We start with a minibinder of 64 residues that lays its second and third helices against a mostly helical patch on its target, a transcription regulator from Thermococcaceae.

Here is the starting design: ESEIIRMMKRAYDAAGYIDMYTFIEMTDVIMQKGVEEGMSEEDMAEYNRLFNEGPAIIKARAAQ

And here is the target: MKVRDVLDKLDEKQKRTVMQCSETCSMPDLDREVDIHIDDEMIRFLKAISNPLRFRILKLLRDNWMCVCLISKILEQDQTLISHHLRTLKTLNLIDERKEGKMHFYRINRDVLEEYLAKVREGLV

All the structures and binding changes I describe are computed, and none has been measured in the lab.

On the binder's second helix, Met20 rests on the target's Thr91, Tyr21 on its Arg44 and Lys47, and Ile24 on its Thr88 and Leu92. Asp28 makes a salt bridge to target Arg54 and a hydrogen bond to target His84. Further along, Met31 meets the target's Thr80 and His84, and Val35 its Asp78, Thr80 and Leu81.

On the third helix, Tyr47 and Asn48 hydrogen-bond to the target's His84 and Arg87 respectively, and Phe51 lies against its His84, Arg87 and Thr88. Pro55 touches target Thr91, whose backbone accepts a hydrogen bond from Lys59. Substitutions are always in the binder, and each mutant is built on and compared with the best so far, which I call the working design.

We begin with Asn48→Ser. Of the starting design and this mutant, neither is predicted to be the better binder. Serine is shorter than the asparagine that reaches target Arg87, so that hydrogen bond may be worth little, though the mutant's placement is too uncertain to confirm it.

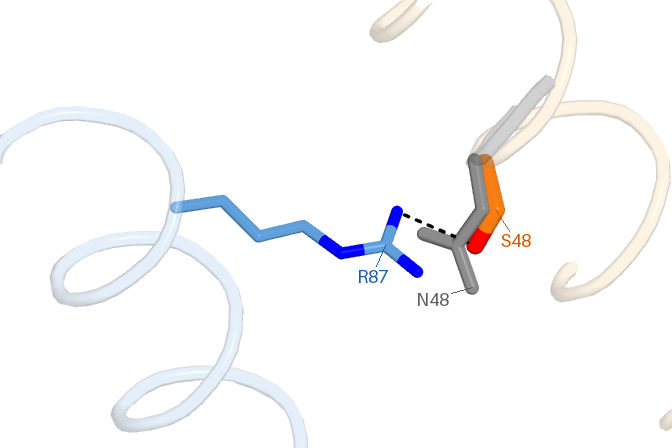
Asn48→Ser is shown beside target Arg87, with the old side chain gray, the new one orange and the target's residues blue. These views use one predicted model apiece and draw its polar contacts as dashes; the text goes by what most predictions agree on, which may be fewer bonds.

Next is Asp28→Lys + Tyr47→Arg + Pro55→Gln, which our model suggests hinders recognition of the target. The new contacts are unresolved. Plausibly, a lysine is repelled by target Arg54 where aspartate forms a salt bridge, but the other substitutions may share the blame.

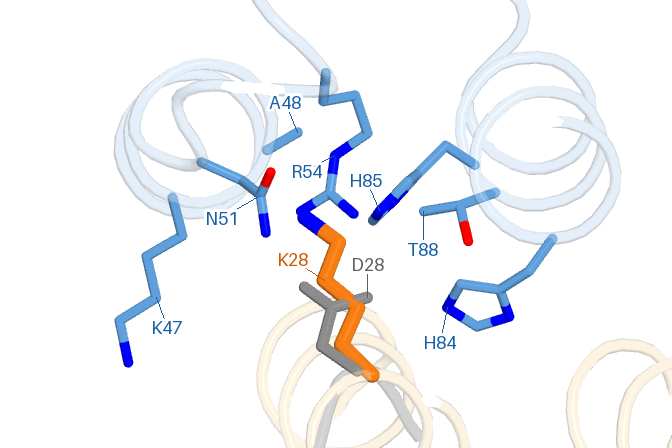
Asp28→Lys is laid onto the earlier design's pose, among target Lys47, Asn51, Arg54 and His84.

For Pro55→Ile, the model's output is improved binding, and this becomes the working design. Both side chains touch target Thr91, while binder Phe51 loses its contact with target Thr88. Proline lacks the backbone NH that a helix uses for hydrogen bonding, so isoleucine may steady the helix while offering a larger nonpolar surface.

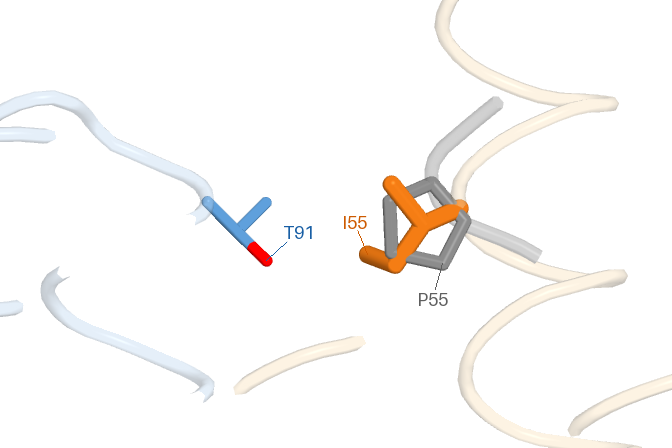
Pro55→Ile is shown beside target Thr91.

Between the working design and Tyr21→Ala + Asn48→Leu, the mutant is predicted to bind far better, and we carry both substitutions forward. The tyrosine, by now lying across target Ile43, Arg44 and Lys47, gives way to an alanine that still meets the latter two. Leu48 gives up the hydrogen bond to target Arg87 but stays against it, and binder Met31 leaves target Thr80. Arginine's hydrocarbon stem can suit a leucine, and alanine may relieve crowding, but this pair cannot apportion the credit.

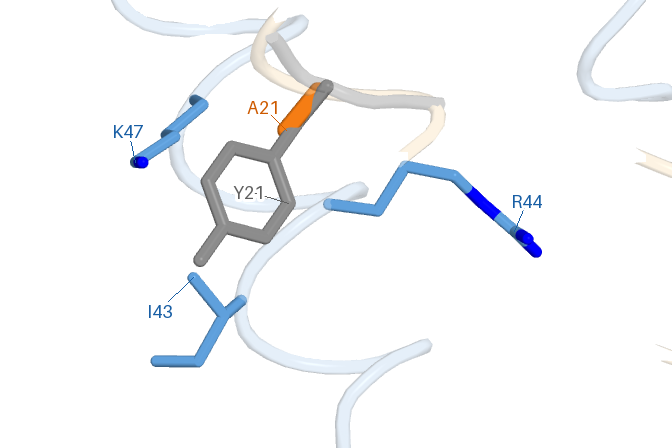
Tyr21→Ala is shown with target Ile43, Arg44 and Lys47.

Now take Gln32→Glu + Glu36→Lys + Phe51→Trp. The model suggests enhanced recognition, so all three stay. Glu32 grazes target Leu81, as glutamine does, and now also target Asn51. Position 36 has no lasting contact either way, and Trp51, like phenylalanine, leans on target Arg87. A broader ring could suit arginine's flat, charged end, but the contacts change too little to explain the gain.

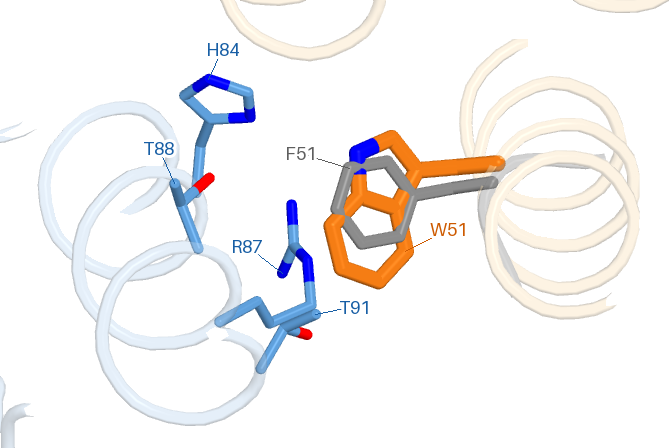
Phe51→Trp is shown among target His84, Arg87, Thr88 and Thr91.

With Glu25→Ala + Thr27→Gly + Ile55→Tyr, the computed result is greatly impaired binding. Alanine removes the salt bridge that Glu25 makes to target Lys47 in the working design. Position 27 still skims target His84 and position 55 still meets target Thr91, but binder Trp51 shifts from the target's Arg87 to its Thr91. The lost charge pair, a helix loosened by glycine and a bulky tyrosine are all possible causes.

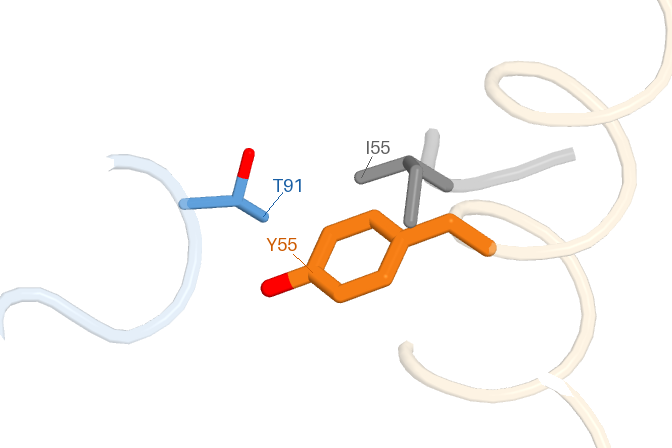
Ile55→Tyr is shown beside target Thr91.

Set Thr27→Glu + Met31→Lys against the working design, and the working design is the better predicted binder by far. The mutant cannot be placed reliably. Met31 ordinarily lies against target His84, with Thr27 just brushing it, so I suspect that charges are hard to accommodate there.

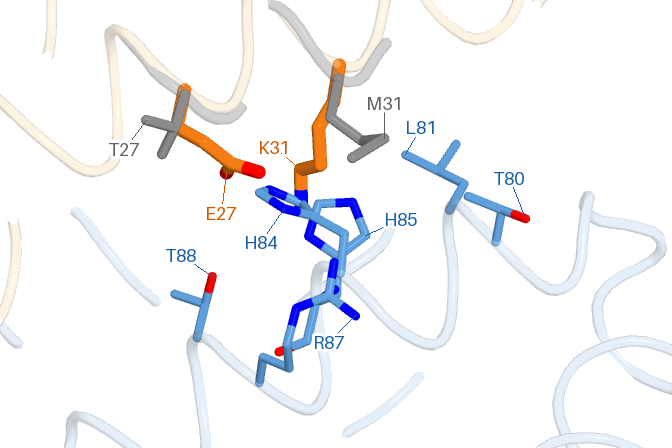
Thr27→Glu + Met31→Lys is laid onto the earlier design's pose, near target Thr80, Leu81, His84 and Arg87.

Our model suggests that Glu25→Trp + Asp28→Tyr + Met31→Gln severely hinders recognition. It offers no trustworthy arrangement, but we know what is removed: the salt bridges to target Lys47 and Arg54, the aspartate's hydrogen bonds to target Asn51 and His84, and the methionine against that histidine. Large neutral rings are probably poor replacements for acids facing this basic patch.

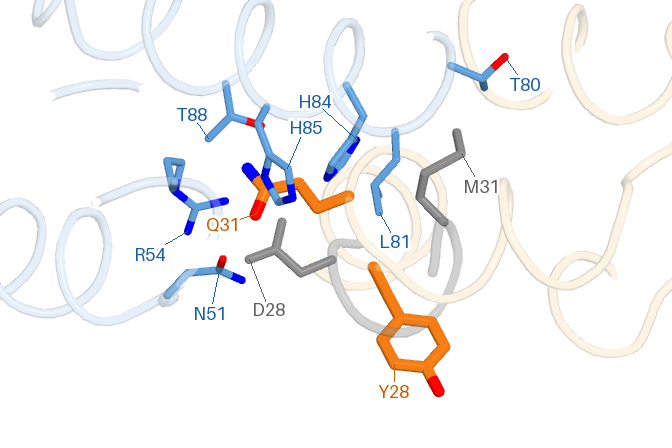
Asp28→Tyr + Met31→Gln is laid onto the earlier design's pose, near target Asn51, Arg54, Thr80 and His84.

For Ile24→Leu + Met44→Glu + Ile55→Gln, the model returns much weaker binding. Leu24 keeps target Thr88 but loses target Leu92, and binder Asp28 loses its bond to target Asn51. Glu44 adds a hydrogen bond to target Thr80, and Gln55 trades packing for a hydrogen bond at target Thr91. Polar groups must shed water to make such bonds, which may be why they fail to compensate.

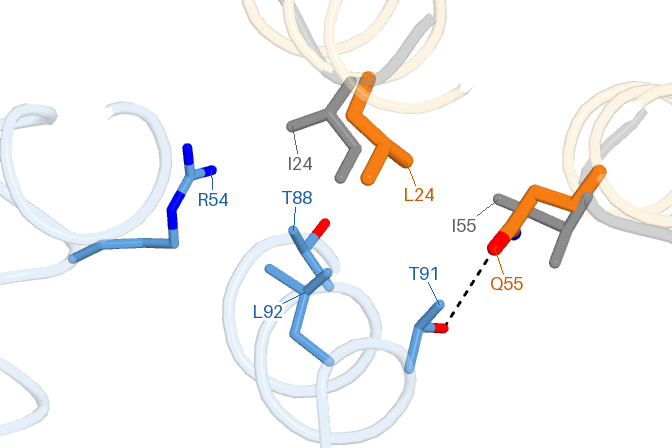
Ile24→Leu + Ile55→Gln is shown with target Arg54, Thr88, Thr91 and Leu92.

Of the working design and Ala21→Gly + Glu32→Ile + Ile55→Val, the working design is expected to bind better. Alanine sits against target Arg44, whereas glycine hardly reaches it. Ile32 keeps only a faint touch on target Leu81, and Val55 still meets target Thr91. A new hydrogen bond from binder Thr22 to target Lys47 does not rescue the mutant, perhaps because glycine costs both packing and helix stability.

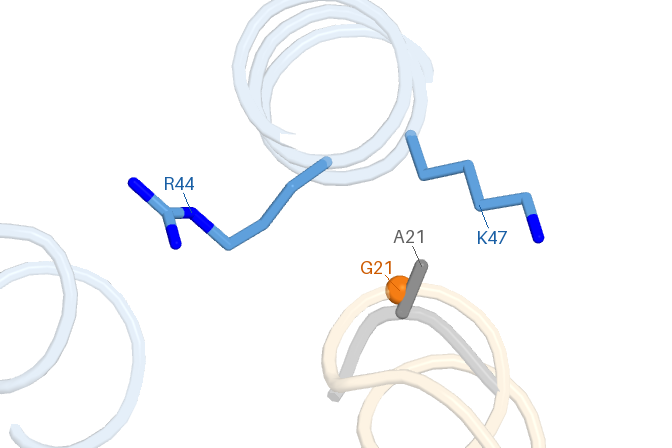
Ala21→Gly is shown with target Arg44 and Lys47.

Tyr47→Phe, the model suggests, leaves recognition about the same, so the working design stands. Without its hydroxyl, the ring goes from skimming target His84 to resting on it. Binder Met31 and Trp51 also pick up target Thr80 and Thr88 respectively. Notice that added contacts need not improve a prediction.

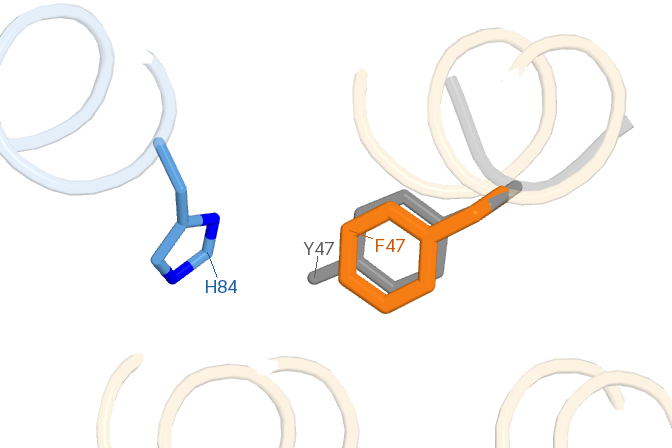
Tyr47→Phe is shown beside target His84.

The output for Leu48→Asn is impaired binding in the model. The hydrogen bond to target Arg87 returns in place of leucine's packing, and neighbouring binder residues gain contacts with target Thr80, His84 and Thr88. Because this substitution stands alone, we can say that leucine is preferred to asparagine here, probably because nonpolar contact is worth more than a bond that water can also supply.

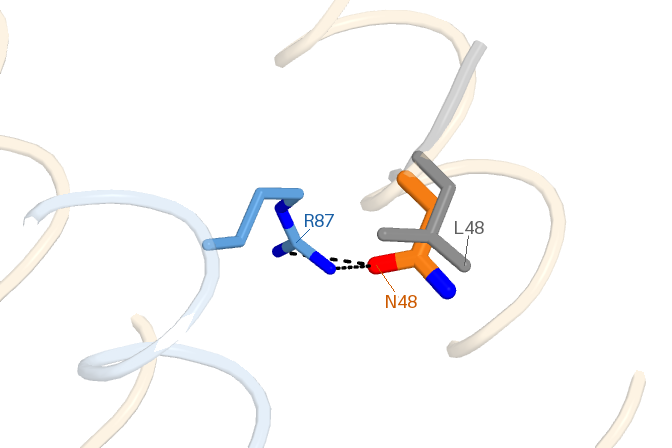
Leu48→Asn is shown beside target Arg87.

Compare Leu48→Asn + Trp51→Phe with the working design, and the prediction favors the working design by a wide margin. Asn48 again bonds to target Arg87, and the smaller ring still touches that arginine. The loss exceeds that from Leu48→Asn alone, which suggests that tryptophan contributes in its own right, perhaps through its larger surface.

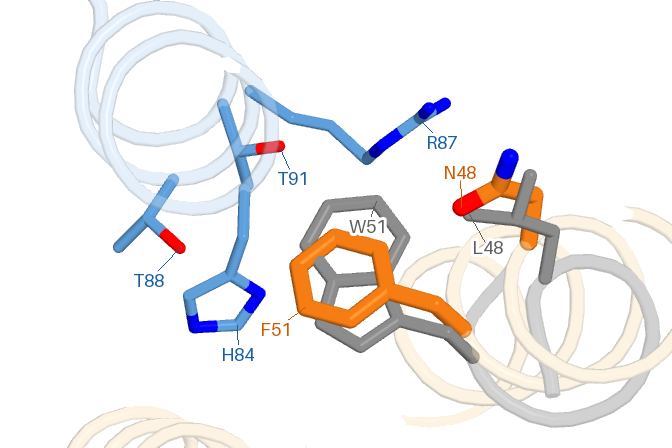
Leu48→Asn + Trp51→Phe is shown among target His84, Arg87, Thr88 and Thr91.

With Ala21→Ser + Met31→Gly + Tyr47→Phe, our model points to far poorer recognition and cannot settle how the binder sits. Since Tyr47→Phe alone is about neutral, suspicion falls on replacing the alanine at target Arg44 and the methionine at target His84. Glycine in particular could leave a gap and weaken the helix.

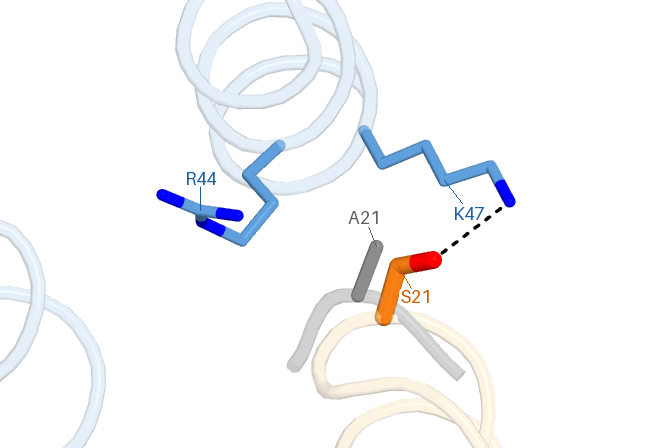
Ala21→Ser is shown with target Arg44 and Lys47.

For Ile24→Val + Glu25→Arg + Asp28→Asn, computed binding is sharply impaired, and the new geometry is uncertain. Valine shortens the side chain that spans target Thr88 and Leu92, arginine reverses the charge facing target Lys47, and asparagine neutralizes the partner of target Arg54. Any of these could contribute.

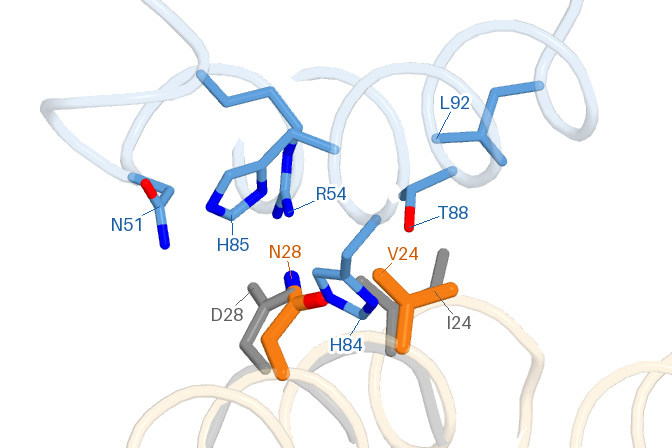
Ile24→Val + Asp28→Asn is laid onto the earlier design's pose, near target Arg54, His84, Thr88 and Leu92.

Between Asp28→Gln + Val35→Ile and the working design, the working design is predicted to bind far better. We have no dependable contacts for the mutant. Glutamine is longer than aspartate and cannot form its salt bridge to target Arg54, a likely cost, though isoleucine might also crowd valine's place against target Asp78, Thr80 and Leu81.

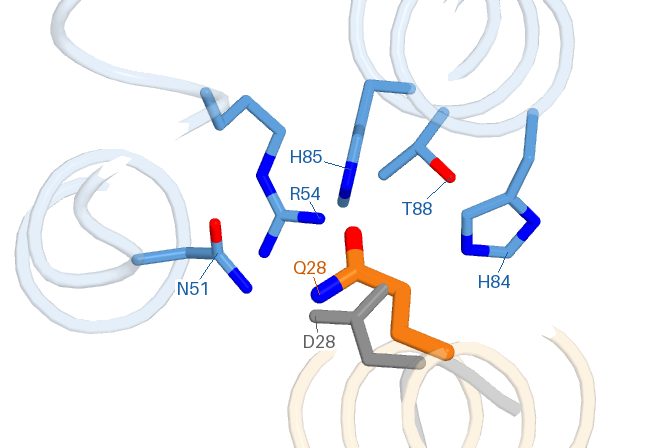
Asp28→Gln is laid onto the earlier design's pose, near target Asn51, Arg54 and His84.

Our model suggests that Met44→Val + Tyr47→Phe enhances recognition, and both join the working design. Valine keeps methionine's contact with target Thr80, and Phe47 settles against target His84. Binder Met31 gains target Thr80, while Trp51 gains target His84 and Thr88. As Tyr47→Phe alone makes little difference, valine seems to tip the balance, by itself or with phenylalanine, perhaps by letting its neighbours fit more closely.

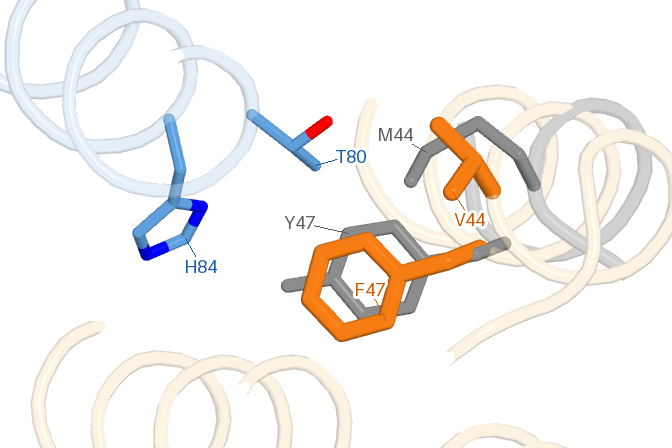
Met44→Val + Tyr47→Phe is shown with target Thr80 and His84.

For Glu32→His, the model reports greatly impaired binding, with no convincing placement. Glutamate only grazes target Asn51 and Leu81, so its contacts do not explain so large a loss. Charge may matter, but designs with neutral glutamine or isoleucine here still dock, so the histidine ring itself may fit poorly.

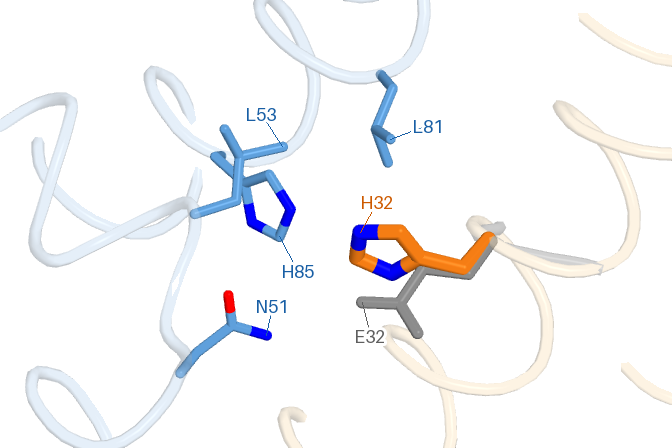
Glu32→His is laid onto the earlier design's pose, near target Asn51, Leu53, Leu81 and His85.

Of the working design and Met31→His + Val35→Trp, the working design is by far the better binder in the model. The mutant's arrangement is unclear. Flexible methionine fits against target Thr80 and His84, and compact valine against target Asp78, Thr80 and Leu81, so rigid rings may be the wrong shape for this end of the site.

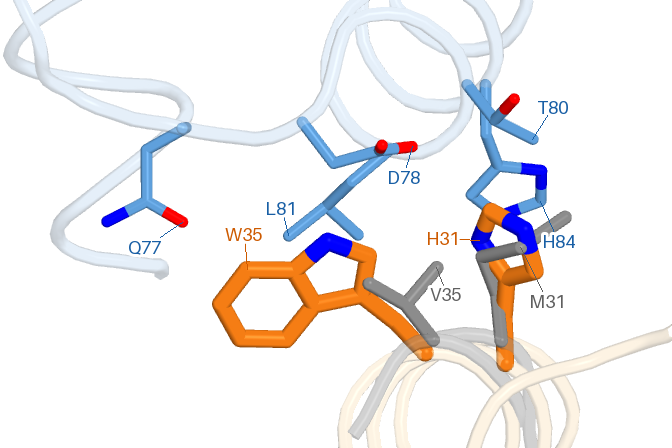
Met31→His + Val35→Trp is shown with target Asp78, Thr80, Leu81 and His84.

The top-ranked design in the series therefore carries Tyr21→Ala + Gln32→Glu + Glu36→Lys + Met44→Val + Tyr47→Phe + Asn48→Leu + Phe51→Trp + Pro55→Ile. It is predicted to bind far better than the start, and its interface is modelled with confidence.

Here is its sequence: ESEIIRMMKRAYDAAGYIDMATFIEMTDVIMEKGVKEGMSEEDVAEFLRLWNEGIAIIKARAAQ

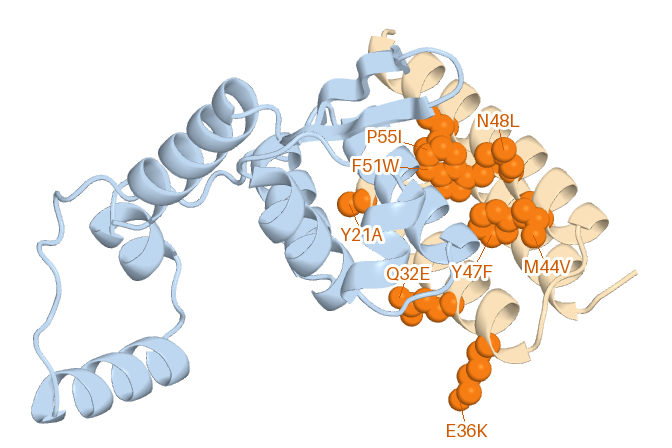
The whole final complex is shown with the target pale blue, the binder pale orange and the side chains that differ from the start as orange spheres.

So what does this target want from a binder? On the second helix, the predictions favor Asp28 facing the target's Arg54 and His84, flanked by nonpolar side chains: Met20 and a small Ala21 at its Arg44, Ile24 at its Thr88 and Leu92, Met31 at its Thr80 and His84, and Val35 around its Leu81. None of these is varied alone, and Met20 not at all, so their individual weights are uncertain. Glutamate also looks worth keeping at binder positions 25 and 32.

On the third helix, the predictions favor a nonpolar face, even against polar partners: Val44 on the target's Thr80, Phe47 on its His84, Leu48 on its Arg87, a broad Trp51 across its His84, Arg87 and Thr88, and Ile55 on its Thr91. The clearest things to avoid in the binder are histidine at 32, asparagine at 48 and proline at 55. The combined mutants also argue against removing the acid at 28, putting glycine in the second helix, crowding position 35, or trading nonpolar packing for charges and hydrogen bonds.